An antibody Fv against a DUF2750 domain-containing protein

The target was a DUF2750 domain-containing protein, possibly represented here by a single domain.

Target sequence: MSTVEIEVANFYREVAQTQTIWSIKDDVGFPAPIGGKGKRAMPFWSSKARAAEEIANVPSFKGFEPVAIAWDVFTQQMLPGMERDGLLAGVNWSSITAVSVDVTPSELKASVEQAVQQ

Starting Fv: VH: QVQLQQPGAELVKPGASVKLSCKASGYTFTFYNVHWVKQRPGHGLEWIGEIDTASGKTNYNEKIQKKATLTADKSSSTAFMQLSSLTSEDSAVYYCARLTGYDDDPVWGAGTTVTVSS VL: DILLTQSPAILSVSPGERVSFSCRASQSVGIFLHWYQQRTNGSPRLLIKYVKELASGIPSRFSGSGSGTDFTLSINSVESEDIANYYCQQNYNLVRTFGSGTKLEIK

Here is the predicted structure of the unmutated complex.
Amino acid sequence: MSTVEIEVANFYREVAQTQTIWSIKDDVGFPAPIGGKGKRAMPFWSSKARAAEEIANVPSFKGFEPVAIAWDVFTQQMLPGMERDGLLAGVNWSSITAVSVDVTPSELKASVEQAVQQ
Amino acid sequence: QVQLQQPGAELVKPGASVKLSCKASGYTFTFYNVHWVKQRPGHGLEWIGEIDTASGKTNYNEKIQKKATLTADKSSSTAFMQLSSLTSEDSAVYYCARLTGYDDDPVWGAGTTVTVSS
Amino acid sequence: DILLTQSPAILSVSPGERVSFSCRASQSVGIFLHWYQQRTNGSPRLLIKYVKELASGIPSRFSGSGSGTDFTLSINSVESEDIANYYCQQNYNLVRTFGSGTKLEIK
């Protein structure tokens, strides 16, 4: 398995276990940069440490802080708005290991929920 | 500090065009869409549309006669709205705003008062 | 497009009174209903997000309730600084819409 495949699998498993998804936020909101598929993506991580590492290595993320989001808050509040606006979700983005996977919010939800059943 | 800066006033003649500016500071401009909102004297708020500041893709309120053309300049972190074929019904305050709706707070400009005098 | 109808157009109350603002949507907007305050010569200011969640820095005298198509903003003890127009706003659809507004006056 590639590093990318391992990190994506870890994302789903760890979010399922902790019922927590991580993002980054400045004083007022979450960023939605252009991702690897040429569409806006809001980045998410399966741990605080991963989010903090990416902040430290990406100059345009200066001023952002890791924020924990309860899984039910993500699925009930953020996911519908992201789908309305056609946003993708970044999965464990890492400039160090070259992880740049973007998925739809619905795919992200389905994959985490499948990992819960295991 | 996240800010959107707008000029205070524009005086224009009927039939003319005007280009309103909205300069962002304190955040990465391309991470967020910019929205525009109209408010005529004695009336409520009316959403005009939005621009994806990274790609230039726009969405407009189709209910309103399309008078607006939205553009963005990444190098100056400035969004623009050009209003054309102005009439007295276009006299209003025009706000730019960073409206996300993903459990974050919006940022509003102070508004530009456009006066169309015959 | 989703029409938001606010009533009444004007509320006139004494300081310290409880006041409620009504917003009705032409179709269900789920939880995607938010409330804004706009003072004279000011920009809109977010008060309540997702029907009932206070925005940052908003006093606890403000509250929101409702679901689906019928929503209420309440101030449990009106203060002089609350003189403003109040708007509901939906972002259920891509095309955002605002309500017609209710003006709060102090007697």

The site combined loop residues, including Val28 to Ile34 and Arg40, with the strand residues Lys25 and Met42 and a helical surface running from Gln76 to Asp85. Binder residues are marked VH or VL and numbered sequentially along each chain; unmarked residues belong to the target. All structures and binding outcomes came from computation rather than experiment. Each trial modified the template, the best design so far, which was initially the starting Fv.

Trial 1. For VH D103E/VL N93D, the predicted binding was weaker than the template's. In CDR-H3, VH Asp103 had made a backbone hydrogen bond to Lys25, whereas the longer glutamate lay against Phe30. VL residue 93 only grazed Arg84 in either form, so its new charge found no salt bridge. VL Tyr50 also left Gln77. Neither mutation could be blamed alone, and both were dropped.

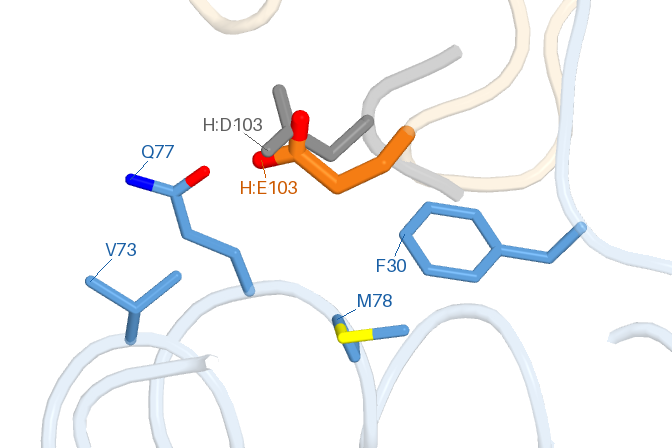
VH D103E near target Phe30, Val73, Gln77 and Met78, with the old side chain gray, the new one orange and target residues blue. Dashes in these pictures mark polar contacts in a single prediction; the text counts only contacts that most of the models share.

Trial 2. VH D104H was predicted to be a major setback. The aspartate had rested on Gly29, but histidine only brushed Val28 and Gly29. Although new hydrogen bonds formed elsewhere, VH Phe31 lost its backbone bond with Ala32, and VH Asp103 its bond to Lys25. The ring may have fitted poorly against this loop. The template was kept.

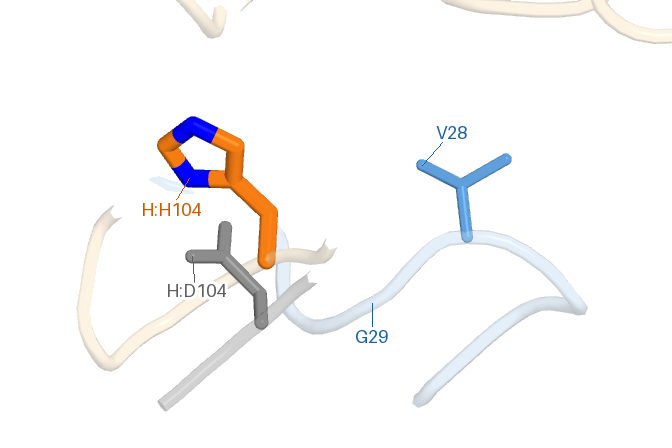
VH D104H beside target Val28 and Gly29, with the old binder laid onto the new pose.

Trial 3. VH F31S/Y102F brought a large predicted loss of affinity and was discarded. In CDR-H1, VH Phe31 had nestled among Pro31, Pro33, Ser60, Phe61 and Phe64. VH Tyr102 had covered Met42, Gly81, Met82 and Leu87 and hydrogen-bonded to Asp85. The pair removed a nonpolar ring from one position and a hydroxyl from the other, but the variant could not be placed reliably, and their separate costs remained unknown.

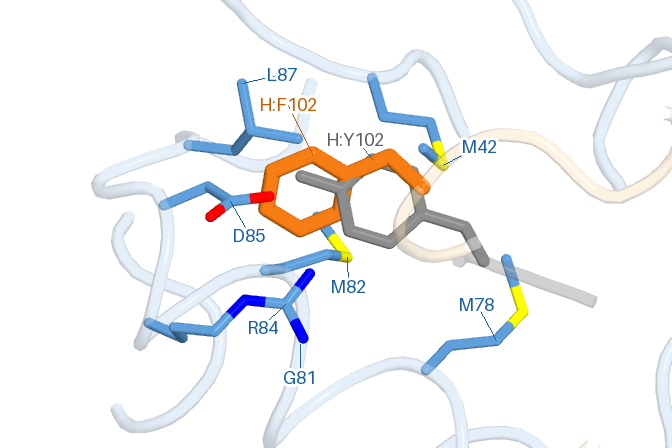
VH Y102F near target Met42, Met82, Asp85 and Leu87, with the variant laid onto the earlier design's pose.

Trial 4. Given VH D52Y/VL Y50S, the variant was expected to fall far short of the template. VH Asp52, in CDR-H2, had formed a salt bridge with Arg40, and VL Tyr50 had leaned on Gln77. Tyrosine could not supply the former's charge, nor serine the latter's broad surface. No dependable pose emerged to distinguish these effects, and the pair was set aside.

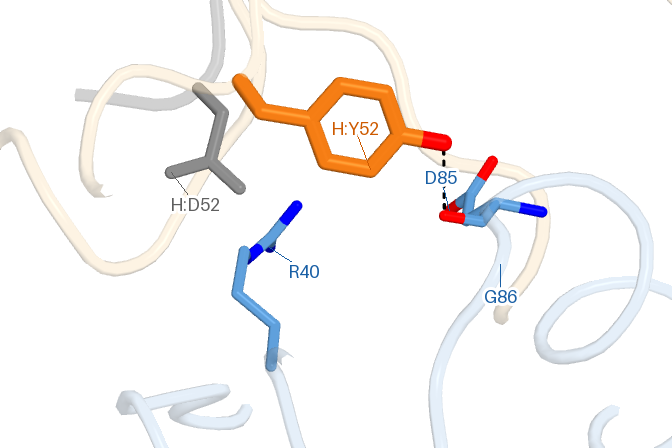
VH D52Y with target Arg40, Asp85 and Gly86.

Trial 5. In the VH T53K variant, the modelled association was about as strong as in the template. Threonine had hydrogen-bonded to Arg40, while lysine found no steady partner. New packing of VH Val2 on Asp27, and of VH Tyr27 and Tyr32 on Val28, may have compensated. The threonine's bond appeared dispensable, but the mutation was not adopted.

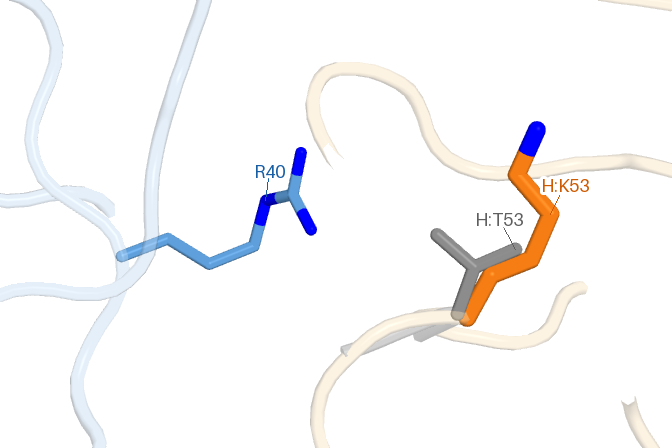
VH T53K beside target Arg40.

Trial 6. With VH D104N, predicted binding was essentially unchanged. Asparagine preserved the packing on Gly29 and hydrogen-bonded to the Phe30 backbone, while VH Asp103 lost its bond to Lys25. Together with the histidine result, this suggested that a compact polar shape mattered more here than charge. The template retained aspartate.

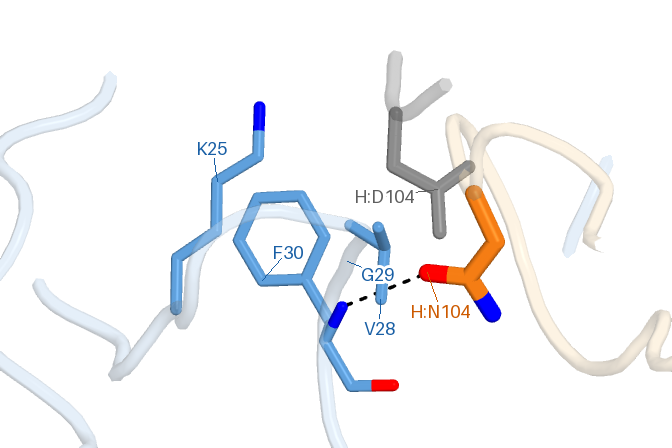
VH D104N with target Lys25, Val28, Gly29 and Phe30.

Trial 7. VH N33T/D52S was likely a severe setback for binding. VH Asn33 had lain at the fringe of Arg40, which VH Asp52 engaged in a salt bridge. As in trial 4, a variant lacking that carboxylate had no trustworthy pose, though a second mutation again clouded the cause. Neither change was kept.

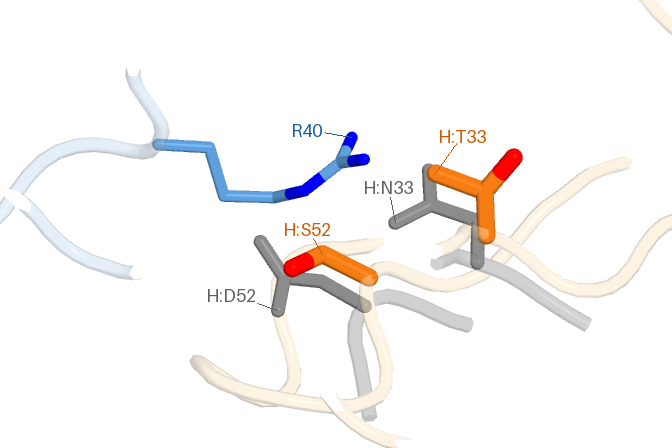
VH N33T/D52S around target Arg40.

Trial 8. For VH Y32F/Y102Q, the predicted outcome was a gain of affinity. VH Phe32 gave up the tyrosine's hydrogen bond to the Gly29 backbone, but extended its packing from Phe30 and Pro31 to Gly29 and Phe64. VH Gln102 kept much of the old ring's packing and a hydrogen bond to Asp85, and added bonds to the backbones of Gly81 and Met82. A flexible amide plausibly suited these polar groups, and a plain ring the nonpolar patch, but the credit could not be divided. This variant became the template.

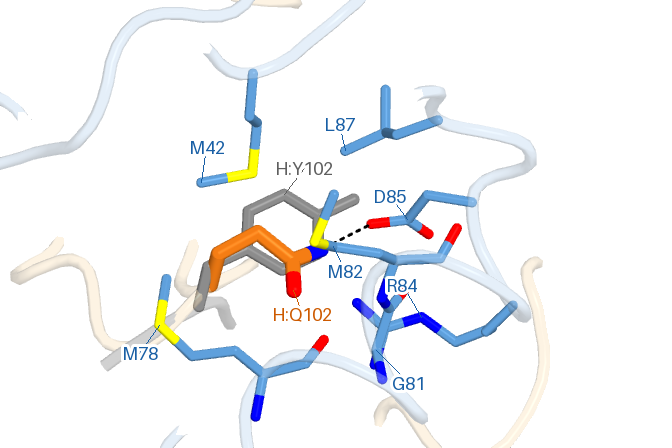
VH Y102Q among target Met42, Gly81, Met82, Asp85 and Leu87.

Trial 9. Given VH F31W/D104I, binding was expected to fall short of the new template's. Tryptophan retained the contacts of VH Phe31 and also packed on Ala32, but neighboring VH Phe32 lost Phe64, and VH Thr30 its backbone bond to Arg40. VH Ile104 touched Phe30 without the aspartate's packing on Gly29 or its hydrogen bond to the Phe30 backbone. Either crowding or lost polarity could have been responsible, and both mutations were dropped.

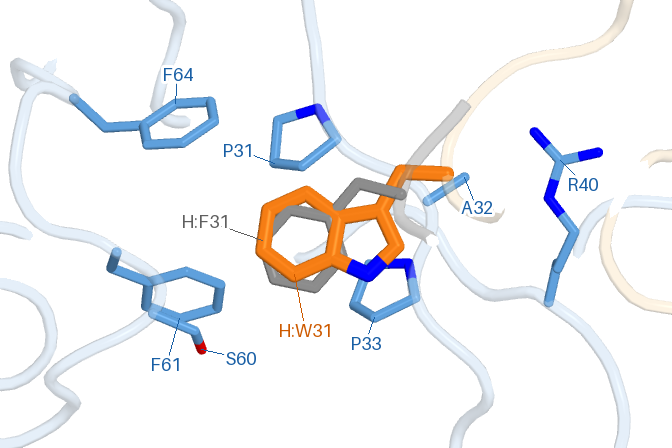
VH F31W among target Pro31, Pro33, Ser60, Phe61 and Phe64.

Trial 10. In the VH F31I variant, the computed association was far weaker than in the template. Isoleucine still reached Pro31, Pro33 and Phe64, but lost Ser60, Phe61 and the backbone bond to Arg40. VH Gln102 also lost its bonds to Gly81 and Met82. Hydrophobicity alone seemed insufficient without the reach of a flat ring, and phenylalanine stayed.

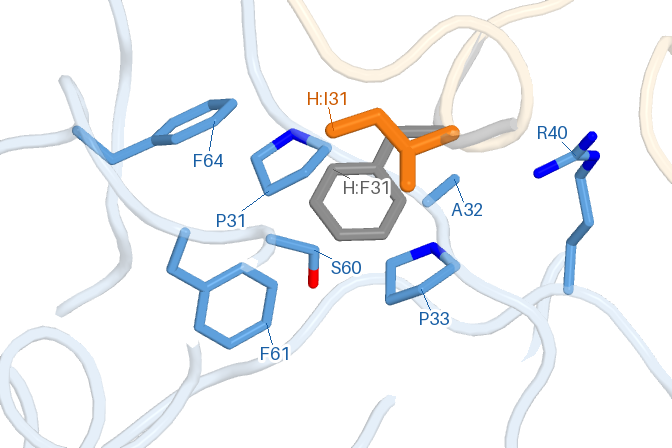
VH F31I with target Pro31, Pro33, Arg40, Ser60, Phe61 and Phe64.

Trial 11. VH G101F weakened predicted binding and was not retained. Where glycine had scarcely met Arg84, phenylalanine packed on Ala32, Arg40, Asp85 and Leu87 and made a backbone hydrogen bond to Arg84. However, adjacent VH Gln102 lost its hold on Gly81 and Met82. The added bulk apparently gained surface at the expense of its neighbor's fit.

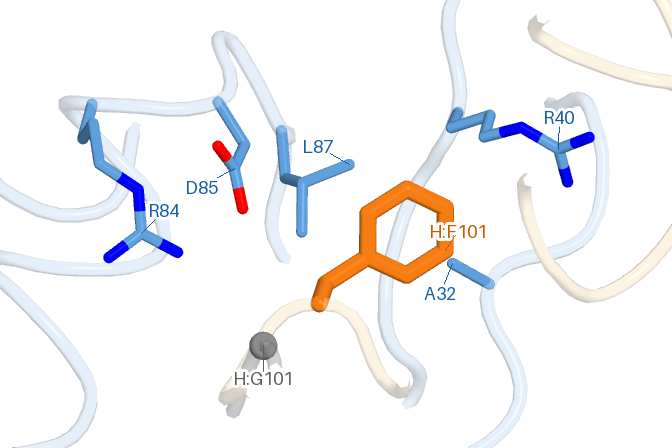
VH G101F among target Ala32, Arg40, Arg84, Asp85 and Leu87.

Trial 12. VH F31G/V107A was predicted to be a heavy setback. Glycine removed the ring that had occupied the proline and phenylalanine patch, and alanine shortened a side chain that had packed on Val28. No reliable pose was found. Trial 10 made the missing ring a likely cause, although the valine's share was untested. The template stood.

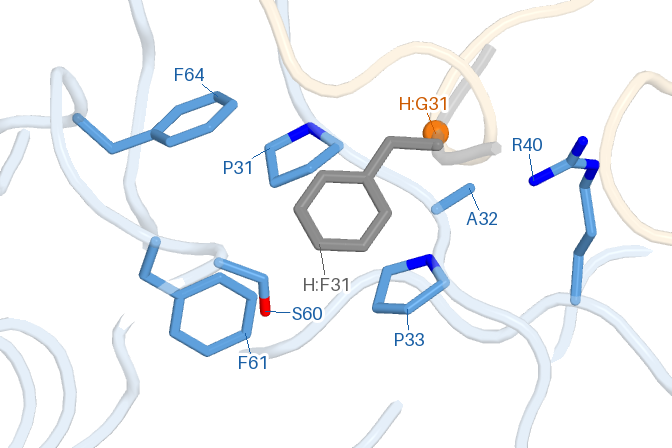
VH F31G near target Pro31, Pro33, Phe61 and Phe64, with the variant laid onto the earlier design's pose.

Trial 13. VH T100G gave a predicted gain of affinity and became the template. Threonine had made no steady contact and glycine merely skimmed Phe30, so direct contacts did not explain the gain. Glycine's conformational freedom may have let CDR-H3 settle differently. In this design VH Gln102 left Leu87 and lay against Phe30, Met42 and Met78, while VH Asp103 and Asp105 formed salt bridges with Arg84 and Lys25, respectively.

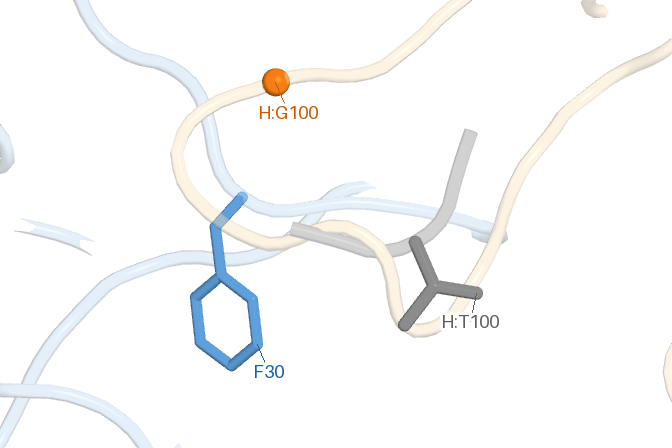
VH T100G beside target Phe30, with the old binder laid onto the new pose.

Trial 14. Given VH D52N, the variant was expected to bind far less well than the template. Asparagine, similar in size but neutral, lost both the packing and the salt bridge with Arg40. The pose shifted, and VL Asn91 parted from Arg84. This single mutation supported what trials 4 and 7 had suggested, that the charge helped orient the Fv. Aspartate was kept.

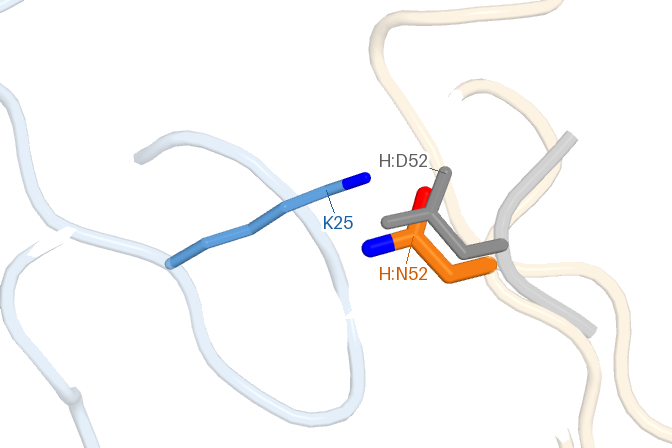
VH D52N with target Lys25, the old binder laid onto the new pose.

Trial 15. In the VH Q102Y variant, the modelled association was weaker than in the template. The restored tyrosine lay on Val73, Gln77 and Met78, abandoning the glutamine's contacts with Phe30 and Met42, and VL Tyr50 lost Gln77. The slimmer side chain seemed to fit better, at least in the loop containing VH Gly100, and it was retained.

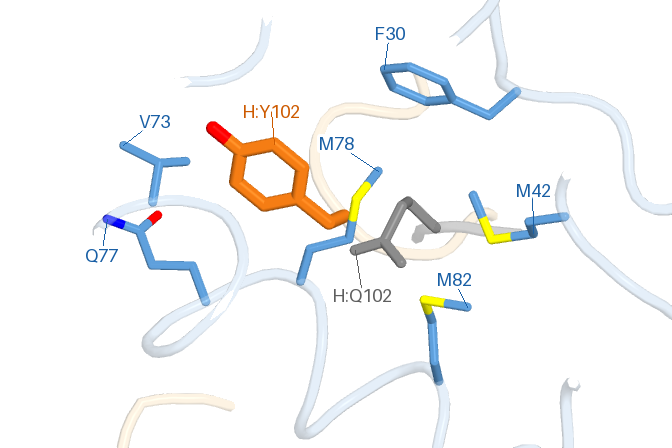
VH Q102Y among target Phe30, Met42, Val73, Gln77 and Met78.

Trial 16. VH D105M/VL N93T lowered predicted binding. Methionine still packed on Val28 and made a backbone hydrogen bond with it, but could not keep the salt bridge with Lys25. VL residue 93 remained marginal to Arg84. The lost charge pair was the likelier cause, though it was not isolated, and both mutations were dropped.

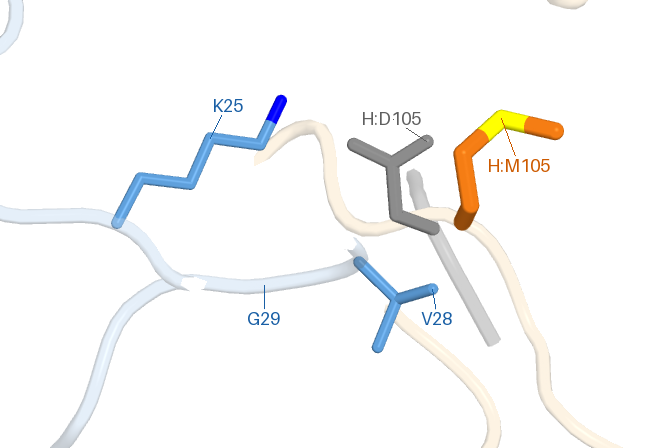
VH D105M with target Lys25, Val28 and Gly29.

The best design overall was that of trial 13, carrying VH Y32F/T100G/Y102Q. Its interface was modelled with confidence, and it was predicted to bind far better than the starting Fv.

Final Fv: VH: QVQLQQPGAELVKPGASVKLSCKASGYTFTFFNVHWVKQRPGHGLEWIGEIDTASGKTNYNEKIQKKATLTADKSSSTAFMQLSSLTSEDSAVYYCARLGGQDDDPVWGAGTTVTVSS VL: DILLTQSPAILSVSPGERVSFSCRASQSVGIFLHWYQQRTNGSPRLLIKYVKELASGIPSRFSGSGSGTDFTLSINSVESEDIANYYCQQNYNLVRTFGSGTKLEIK

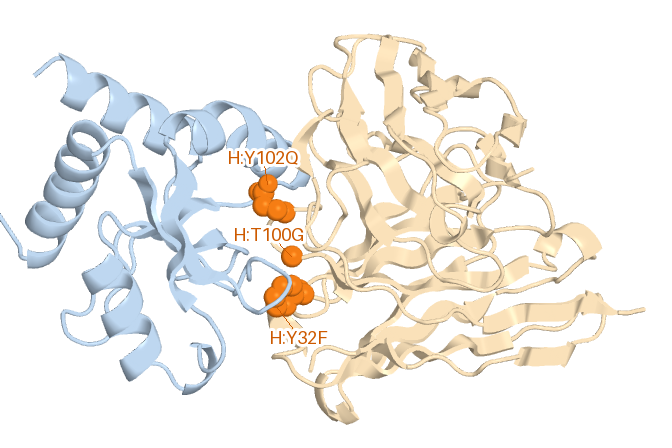
The final complex, with the target pale blue, the binder pale orange and side chains that differ from the start as orange spheres.

The predictions most clearly favored phenylalanine at VH 31, against the target's proline and phenylalanine patch, and aspartate at VH 52, opposite Arg40. In CDR-H3 they favored glycine at VH 100 and 101, glutamine at VH 102 and a compact polar residue at VH 104. Support for VH Phe32, and for the aspartates at VH 103 and 105 facing Arg84 and Lys25, came only from paired mutations. The light chain added contacts along the helical surface, including VL Tyr50 with Gln77 and VL Arg96 with Asp85, whose individual worth was untested. The changes to avoid were removing the ring at VH 31, neutralizing VH 52 and adding bulk at VH 101, 102 or 104, even where it created new contacts.